Substitutions in a nanobody directed at a sigma factor-like DNA-binding protein

Target sequence: MDKNQLKAILRSDWSLDEEIQSYKERIVVSRARAEKNTPHYGPQTGGGGDGKRMENDVISVLDEESYLLELIDKRQRELRKVIGYIELLPKSPMRAVLHKRYINYHTFEQIAAELHYSWQNVHRLHSKALDYILHEVNKGNT

Starting nanobody (VHH) sequence: EVQLVESGGGVVQPGGSLRLSCVASRIGYRINNMAWYRQTPGNQRDWLATITRKGKAFYADSVKGRFTVSRDNAKNTVYLQMNSLRPEDTALYYCRDDKFEYWGQGTLVTVSS

The target was a sigma factor-like helix-turn-helix DNA-binding protein from Phascolarctobacterium succinatutens, or possibly one domain of it. One part of the target site was a helical stretch bearing Trp14 and the acidic Asp17, Glu18 and Glu25. The other comprised helical Arg101, the loop from Tyr105 to Thr107, and helical Glu109, Gln110 and Ala113.

All structures and outcomes were computed, and none was verified experimentally. Residues were numbered sequentially along each chain, without an antibody numbering scheme. Each trial was made from, and compared with, the best design so far (the incumbent), initially the starting nanobody.

Trial 1. T50S/K99V was far inferior by the score. In the binder's CDR2, Thr50 had rested against target Thr107 and Glu109, hydrogen bonding to the latter. In CDR3, Lys99 had lain against target Trp14 and Tyr105 and formed salt bridges with Asp17 and Glu18. Lysine offers aromatic rings a long hydrocarbon stem and carboxylates a charged tip, whereas valine is short and neutral. This may explain why the variant could not be placed reliably, although serine also removed a methyl group.

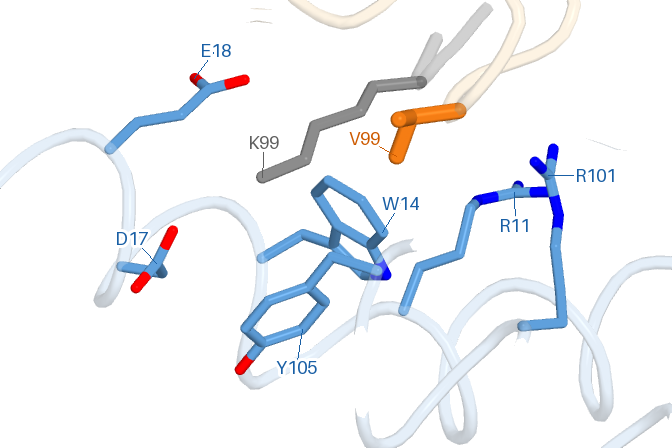
K99V near target Trp14, Asp17, Glu18 and Tyr105, with the old side chain gray, the new one orange and target residues blue. In every panel, a dashed line is a polar contact in that particular model; the text goes by what most predictions agree on, which may be fewer bonds.

Trial 2. F58Y/D98N was inferior by the score, and its pose was uncertain. Binder Phe58 (CDR2) had covered target Glu109, Gln110 and Ala113. Binder Asp98 (CDR3) had contacted target Thr107 and held Arg101 through a salt bridge and a backbone hydrogen bond. Asparagine keeps the shape of aspartate without its charge, while tyrosine adds a hydroxyl that needs room. Either could have been responsible.

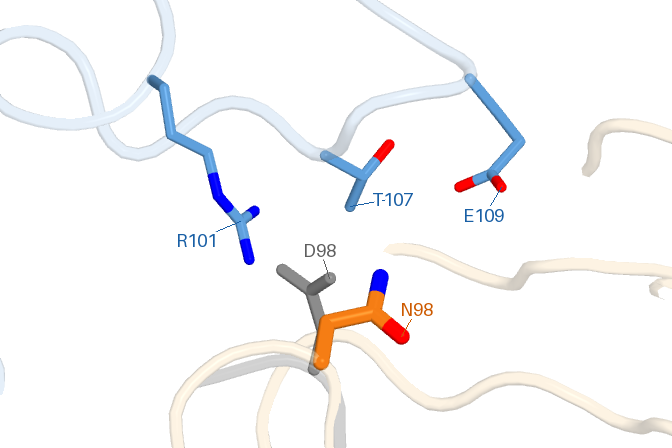
D98N, overlaid on the earlier pose, near target Arg101, Thr107 and Glu109.

Trial 3. R53P/F100K proved far inferior by the score. Binder Arg53 (CDR2) had paired with target Glu18 and leaned on Gln21, while binder Phe100 (CDR3) only grazed target Ser15. Proline may have distorted CDR2, and lysine put a charge in place of a nonpolar ring, but with no dependable complex the cause remained open.

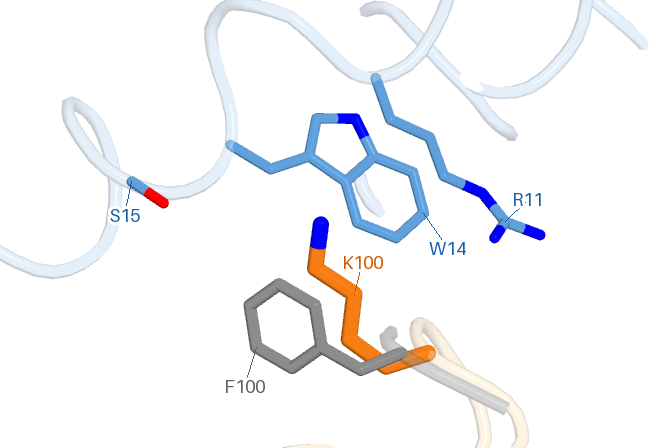
F100K, overlaid on the earlier pose, near target Arg11, Trp14 and Ser15.

Trial 4. By the score, R53P/D98S was far inferior, with no credible pose. The proline in CDR2 now accompanied a serine at binder position 98, too short and uncharged to reproduce the salt bridge to target Arg101. Loss of that pairing was a plausible contributor, although its effect could not be separated from the proline's.

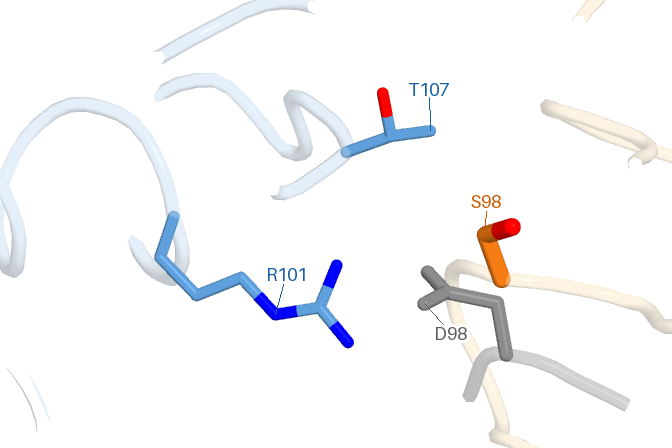
D98S near target Arg101 and Thr107.

Trial 5. T50V/R53L/F58L/E101T was also far inferior by the score and gave no reliable placement. Valine lacked the hydroxyl with which binder Thr50 could bond to target Glu109, and leucine lacked the flat face of Phe58. The other substitutions neutralized binder Arg53 and Glu101 (CDR3), the partners of target Glu18 and Arg11, respectively. No single cause could be identified.

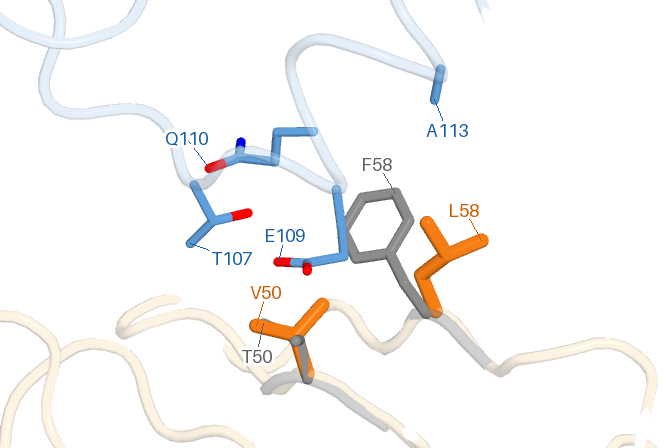
F58L and T50V, overlaid on the earlier pose, near target Thr107, Glu109, Gln110 and Ala113.

Trial 6. F58L/D98R gave a design far inferior by the score. The binder residue that had paired with target Arg101 now carried the same charge as it, which would be expected to cause repulsion. Leucine at binder position 58 may also have covered target Gln110 and Ala113 less well. The new contacts could not be established.

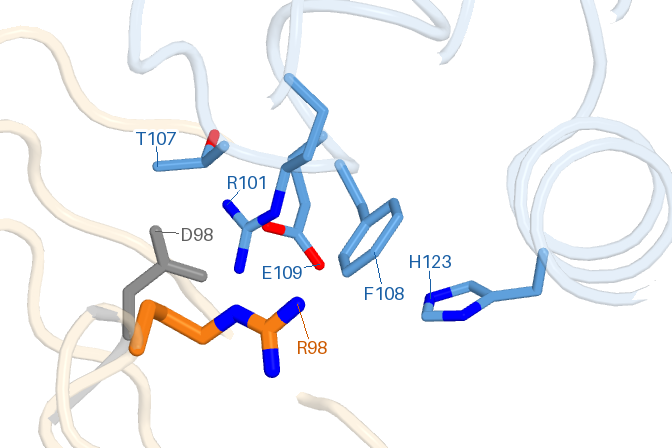
D98R, overlaid on the earlier pose, near target Arg101, Thr107 and Glu109.

Trial 7. N32L/T52V/F58W/D98F was far inferior by the score. Binder Asn32 (CDR1) had hydrogen bonded to target Glu18, which a leucine side chain cannot do, and binder Thr52 (CDR2) had only brushed target Gln110. Tryptophan enlarged the ring at position 58, and phenylalanine left target Arg101 without its acidic partner. Lost polar contacts or added bulk might account for the poorly defined complex.

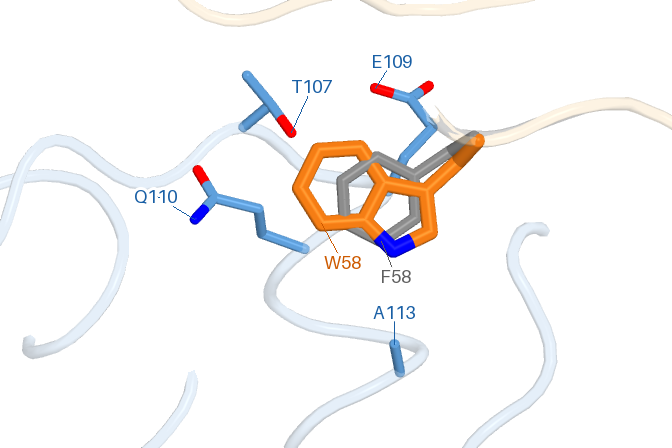
F58W, overlaid on the earlier pose, near target Glu109, Gln110 and Ala113.

Trial 8. The score placed T52V/D98N as far inferior, and the pose was again unresolved. Valine closely matches threonine in shape, and binder position 52 had made little contact. Suspicion therefore fell mainly on the lost charge opposite target Arg101, as in trial 2, although D98N was not tested alone.

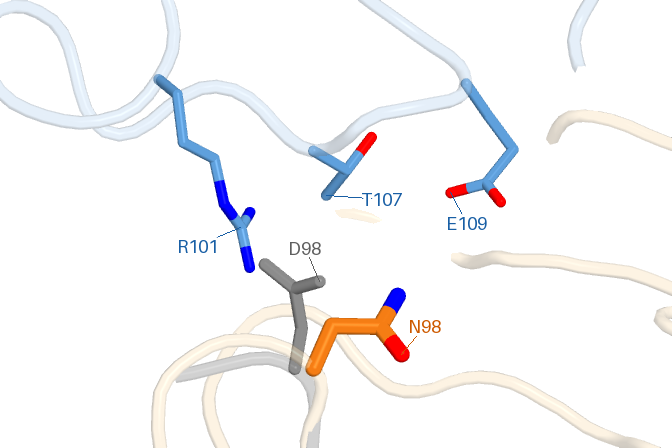
D98N, overlaid on the earlier pose, near target Arg101, Thr107 and Glu109.

Trial 9. N32R/R53E was superior by the score and became the incumbent. Where binder Asn32 had made a hydrogen bond to target Glu18, Arg32 formed salt bridges with both Asp17 and Glu18. Binder Glu53 made no persistent contact, giving up the hold of Arg53 on target Glu18 and Gln21. The positive charge had in effect moved from CDR2 to CDR1, where it seemed better placed for the acidic pair. The two substitutions were not separated, but Arg53 was evidently dispensable in this setting.

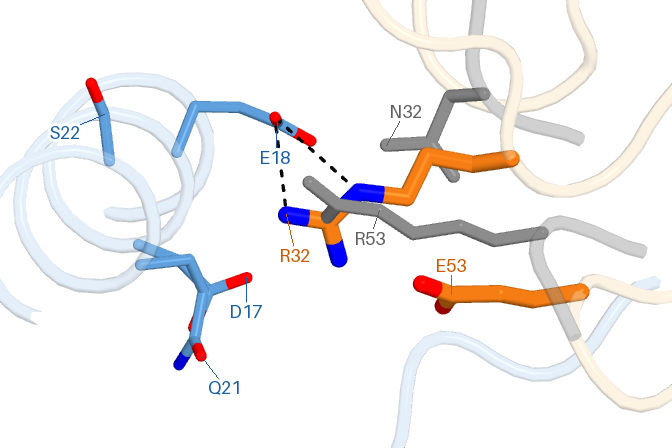
N32R and R53E near target Asp17, Glu18, Gln21 and Ser22.

Trial 10. R32P/E101L was far inferior by the score, with no trustworthy pose. Proline removed the side chain that had just bridged target Asp17 and Glu18, and may have constrained CDR1. Leucine at binder position 101 could not form the salt bridge to target Arg11. The loss at the acidic pair was a reasonable explanation, though not an isolated one.

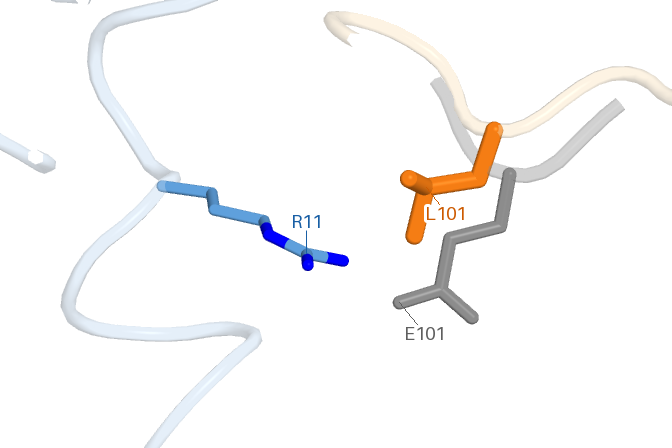
E101L, overlaid on the earlier pose, near target Arg11.

Trial 11. G28L/K56R was about equivalent by the score, and the incumbent was retained. Neither binder Gly28 (CDR1) nor Lys56 (CDR2) had made lasting contact. Leu28 just reached target Ser22, and Arg56 just reached target Ala113. Such glancing contacts presumably buried too little surface to matter.

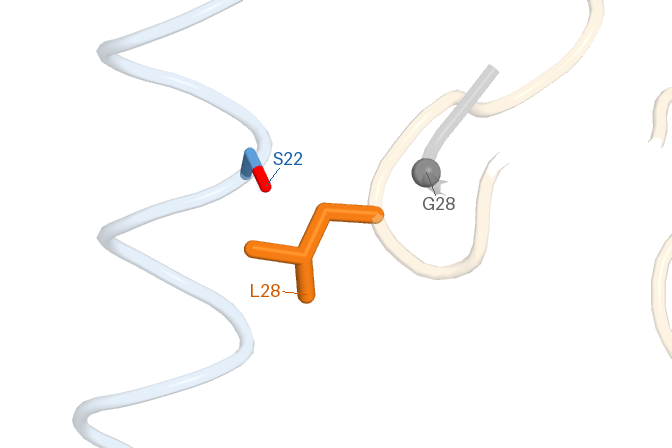
G28L near target Ser22.

Trial 12. T50I/F58Y/D98L/E101G was far inferior by the score and could not be positioned with confidence. Binder Asp98 had lain near the like-charged target Glu109, but any relief from leucine came at the price of the salt bridge to target Arg101. Isoleucine and tyrosine enlarged two binder residues that sat against target Glu109, and glycine removed the partner of target Arg11. Their individual effects were unknown.

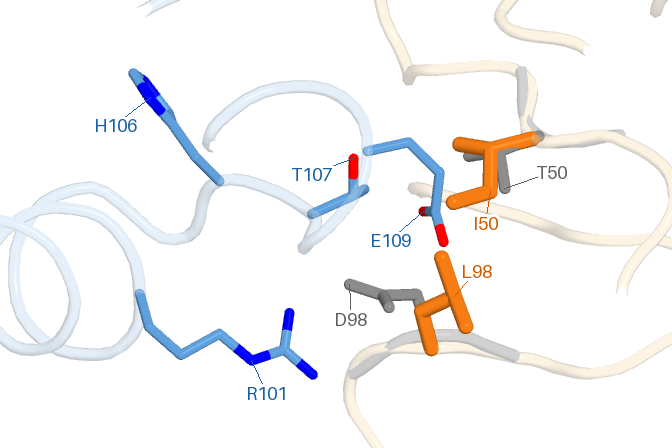
D98L and T50I, overlaid on the earlier pose, near target Arg101, Thr107 and Glu109.

Trial 13. G28L/T52V/F100M/E101D was far superior by the score and replaced the incumbent, retaining Arg32 and Glu53. Binder Leu28 now lay against target Glu25 and Arg26, whose side chains have nonpolar stems. Binder Val52 settled against target Gln110, which threonine had scarcely reached. Binder Met100 kept the contact with target Glu18 that Phe100 had made in the previous incumbent.

The shorter binder Asp101 lost the salt bridge to target Arg11, and binder Thr50 lost its hydrogen bond to target Glu109, so neither interaction appeared essential. Added nonpolar packing may have outweighed these losses. No substitution could be credited alone, particularly as G28L and T52V had each appeared earlier in variants that brought no gain.

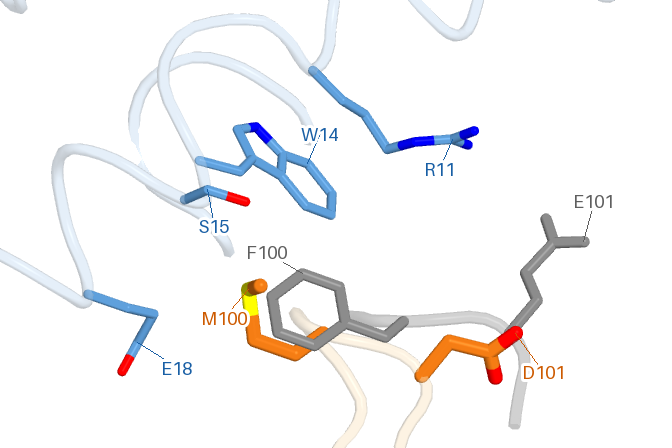
F100M and E101D near target Arg11, Trp14, Ser15 and Glu18.

Trial 14. T50P/F58T/D98I/K99N was far inferior by the score, leaving the complex ill-defined. Binder Lys99 had by now added a hydrogen bond to the backbone of target Trp14 to its aromatic and acidic contacts. Asparagine and isoleucine removed both adjacent CDR3 charges, while proline and threonine altered the CDR2 surface facing target Thr107 to Ala113. Any of these changes could have contributed.

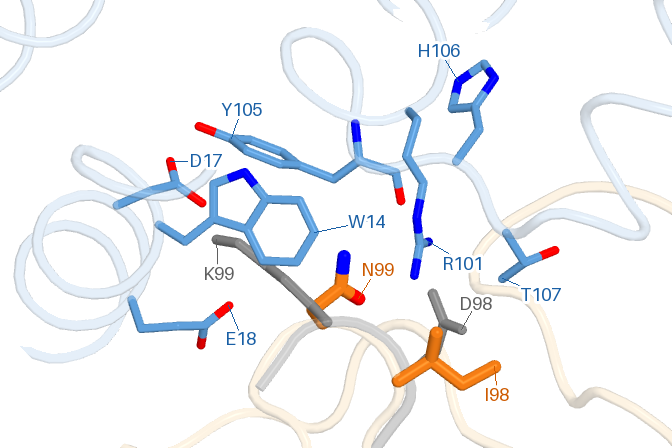
K99N and D98I, overlaid on the earlier pose, near target Trp14, Asp17, Glu18, Arg101 and Tyr105.

Trial 15. R32L/K99L was likewise far inferior by the score. Both binder residues had formed salt bridges with target Asp17 and Glu18. Leucine might still pack against aromatic rings, but cannot compensate a carboxylate. The absence of a reliable pose suggested that this patch needed positive charge from at least one of these positions.

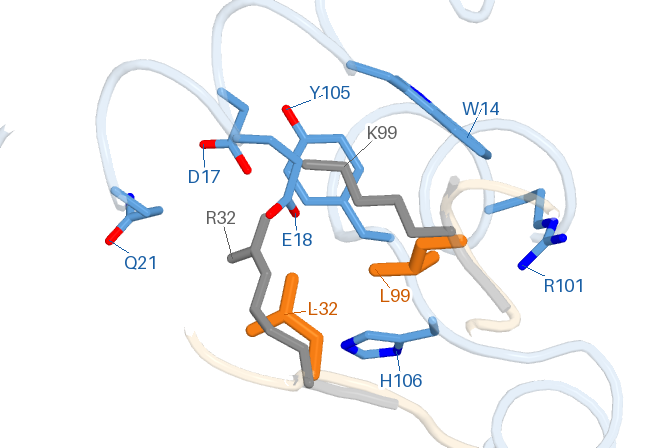
K99L and R32L, overlaid on the earlier pose, near target Trp14, Asp17, Glu18 and Tyr105.

Trial 16. By the score, L28F/N33G/V52T/M100K was far inferior, and its placement was uncertain. Binder Asn33 (CDR1) had hydrogen bonded to the backbone of target Tyr105 and rested on Thr107, and glycine has no side chain for either role. The remaining substitutions put a rigid ring at position 28 and more polar groups at 52 and 100, possibly disturbing packing against target Glu25, Arg26, Gln110 and Glu18.

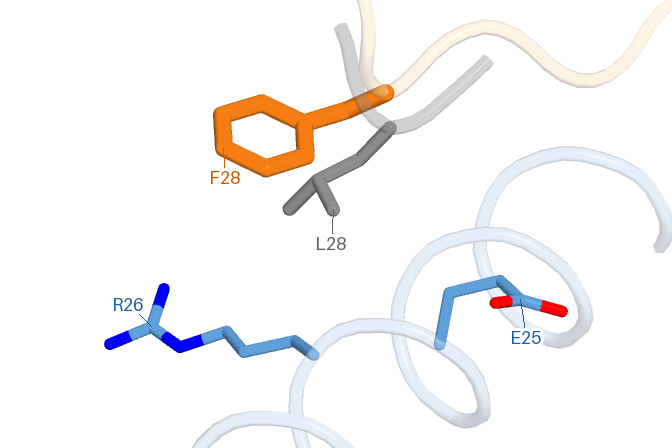
L28F, overlaid on the earlier pose, near target Glu25 and Arg26.

Trial 17. L28R/N33D was far inferior by the score. Binder Arg28 could in principle pair with target Glu25, but would also approach Arg26. Aspartate at binder position 33 lacked the amide donor of asparagine, which would matter if the partner was the backbone carbonyl of target Tyr105. No convincing pose was available to distinguish these explanations.

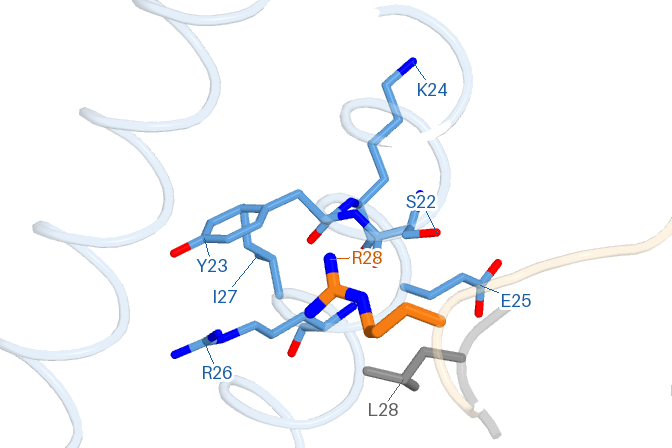
L28R, overlaid on the earlier pose, near target Glu25 and Arg26.

Trial 18. N33Y/D98N proved far inferior by the score, again without a well-defined complex. Both binder residues had rested on target Thr107. Tyrosine may have been too large to preserve the bond to the backbone of target Tyr105, and asparagine once more removed the charge facing target Arg101.

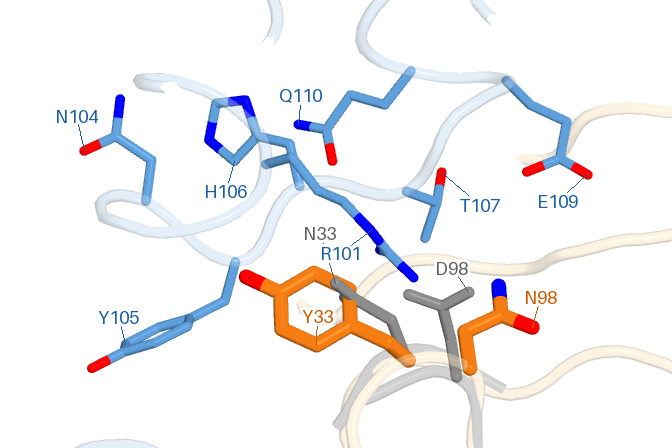
N33Y and D98N, overlaid on the earlier pose, near target Arg101, Tyr105 and Thr107.

The best design was that of trial 13, carrying G28L/N32R/T52V/R53E/F100M/E101D. It was far superior to the starting nanobody by the score, and its interface was predicted with moderate confidence.

Final nanobody sequence: EVQLVESGGGVVQPGGSLRLSCVASRILYRIRNMAWYRQTPGNQRDWLATIVEKGKAFYADSVKGRFTVSRDNAKNTVYLQMNSLRPEDTALYYCRDDKMDYWGQGTLVTVSS

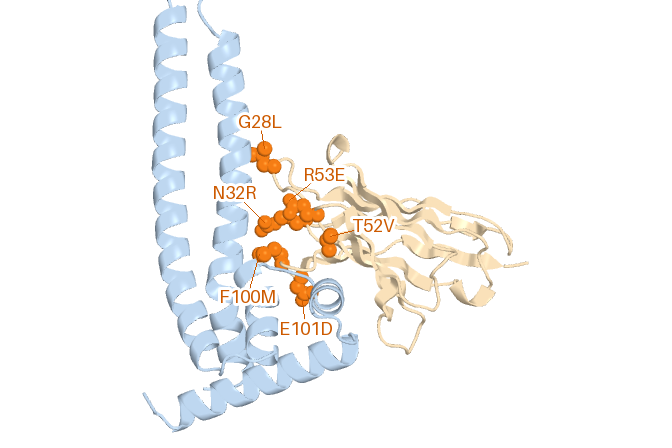
The final complex, with the target pale blue, the binder pale orange and side chains differing from the start as orange spheres.

The predictions favored a binder with complementary charges: long, basic side chains at positions 32 and 99 facing target Asp17 and Glu18, and aspartate at 98 facing target Arg101. Binder Lys99 also packed against target Trp14 and Tyr105. Along the target's loop and following helix, they favored keeping the compact binder residues Asn33 and Thr50 against Thr107, with Asn33 bonding to the Tyr105 backbone, and Phe58 over Glu109, Gln110 and Ala113. Framework Trp47, which was never varied, packed against and hydrogen bonded to target Glu109. Nonpolar binder side chains completed the preferred interface: Leu28 on target Glu25 and Arg26, Val52 on Gln110 and Met100 on Glu18.

Because substitutions were always combined, the evidence for any single position was indirect. The binder salt bridges from positions 53 and 101 could be given up. The predictions disfavored designs that neutralized or reversed Asp98, removed the charge of Arg32 or Lys99, replaced Asn33, Thr50 or Phe58, put lysine at 100, or introduced proline into the contacting parts of CDR1 and CDR2.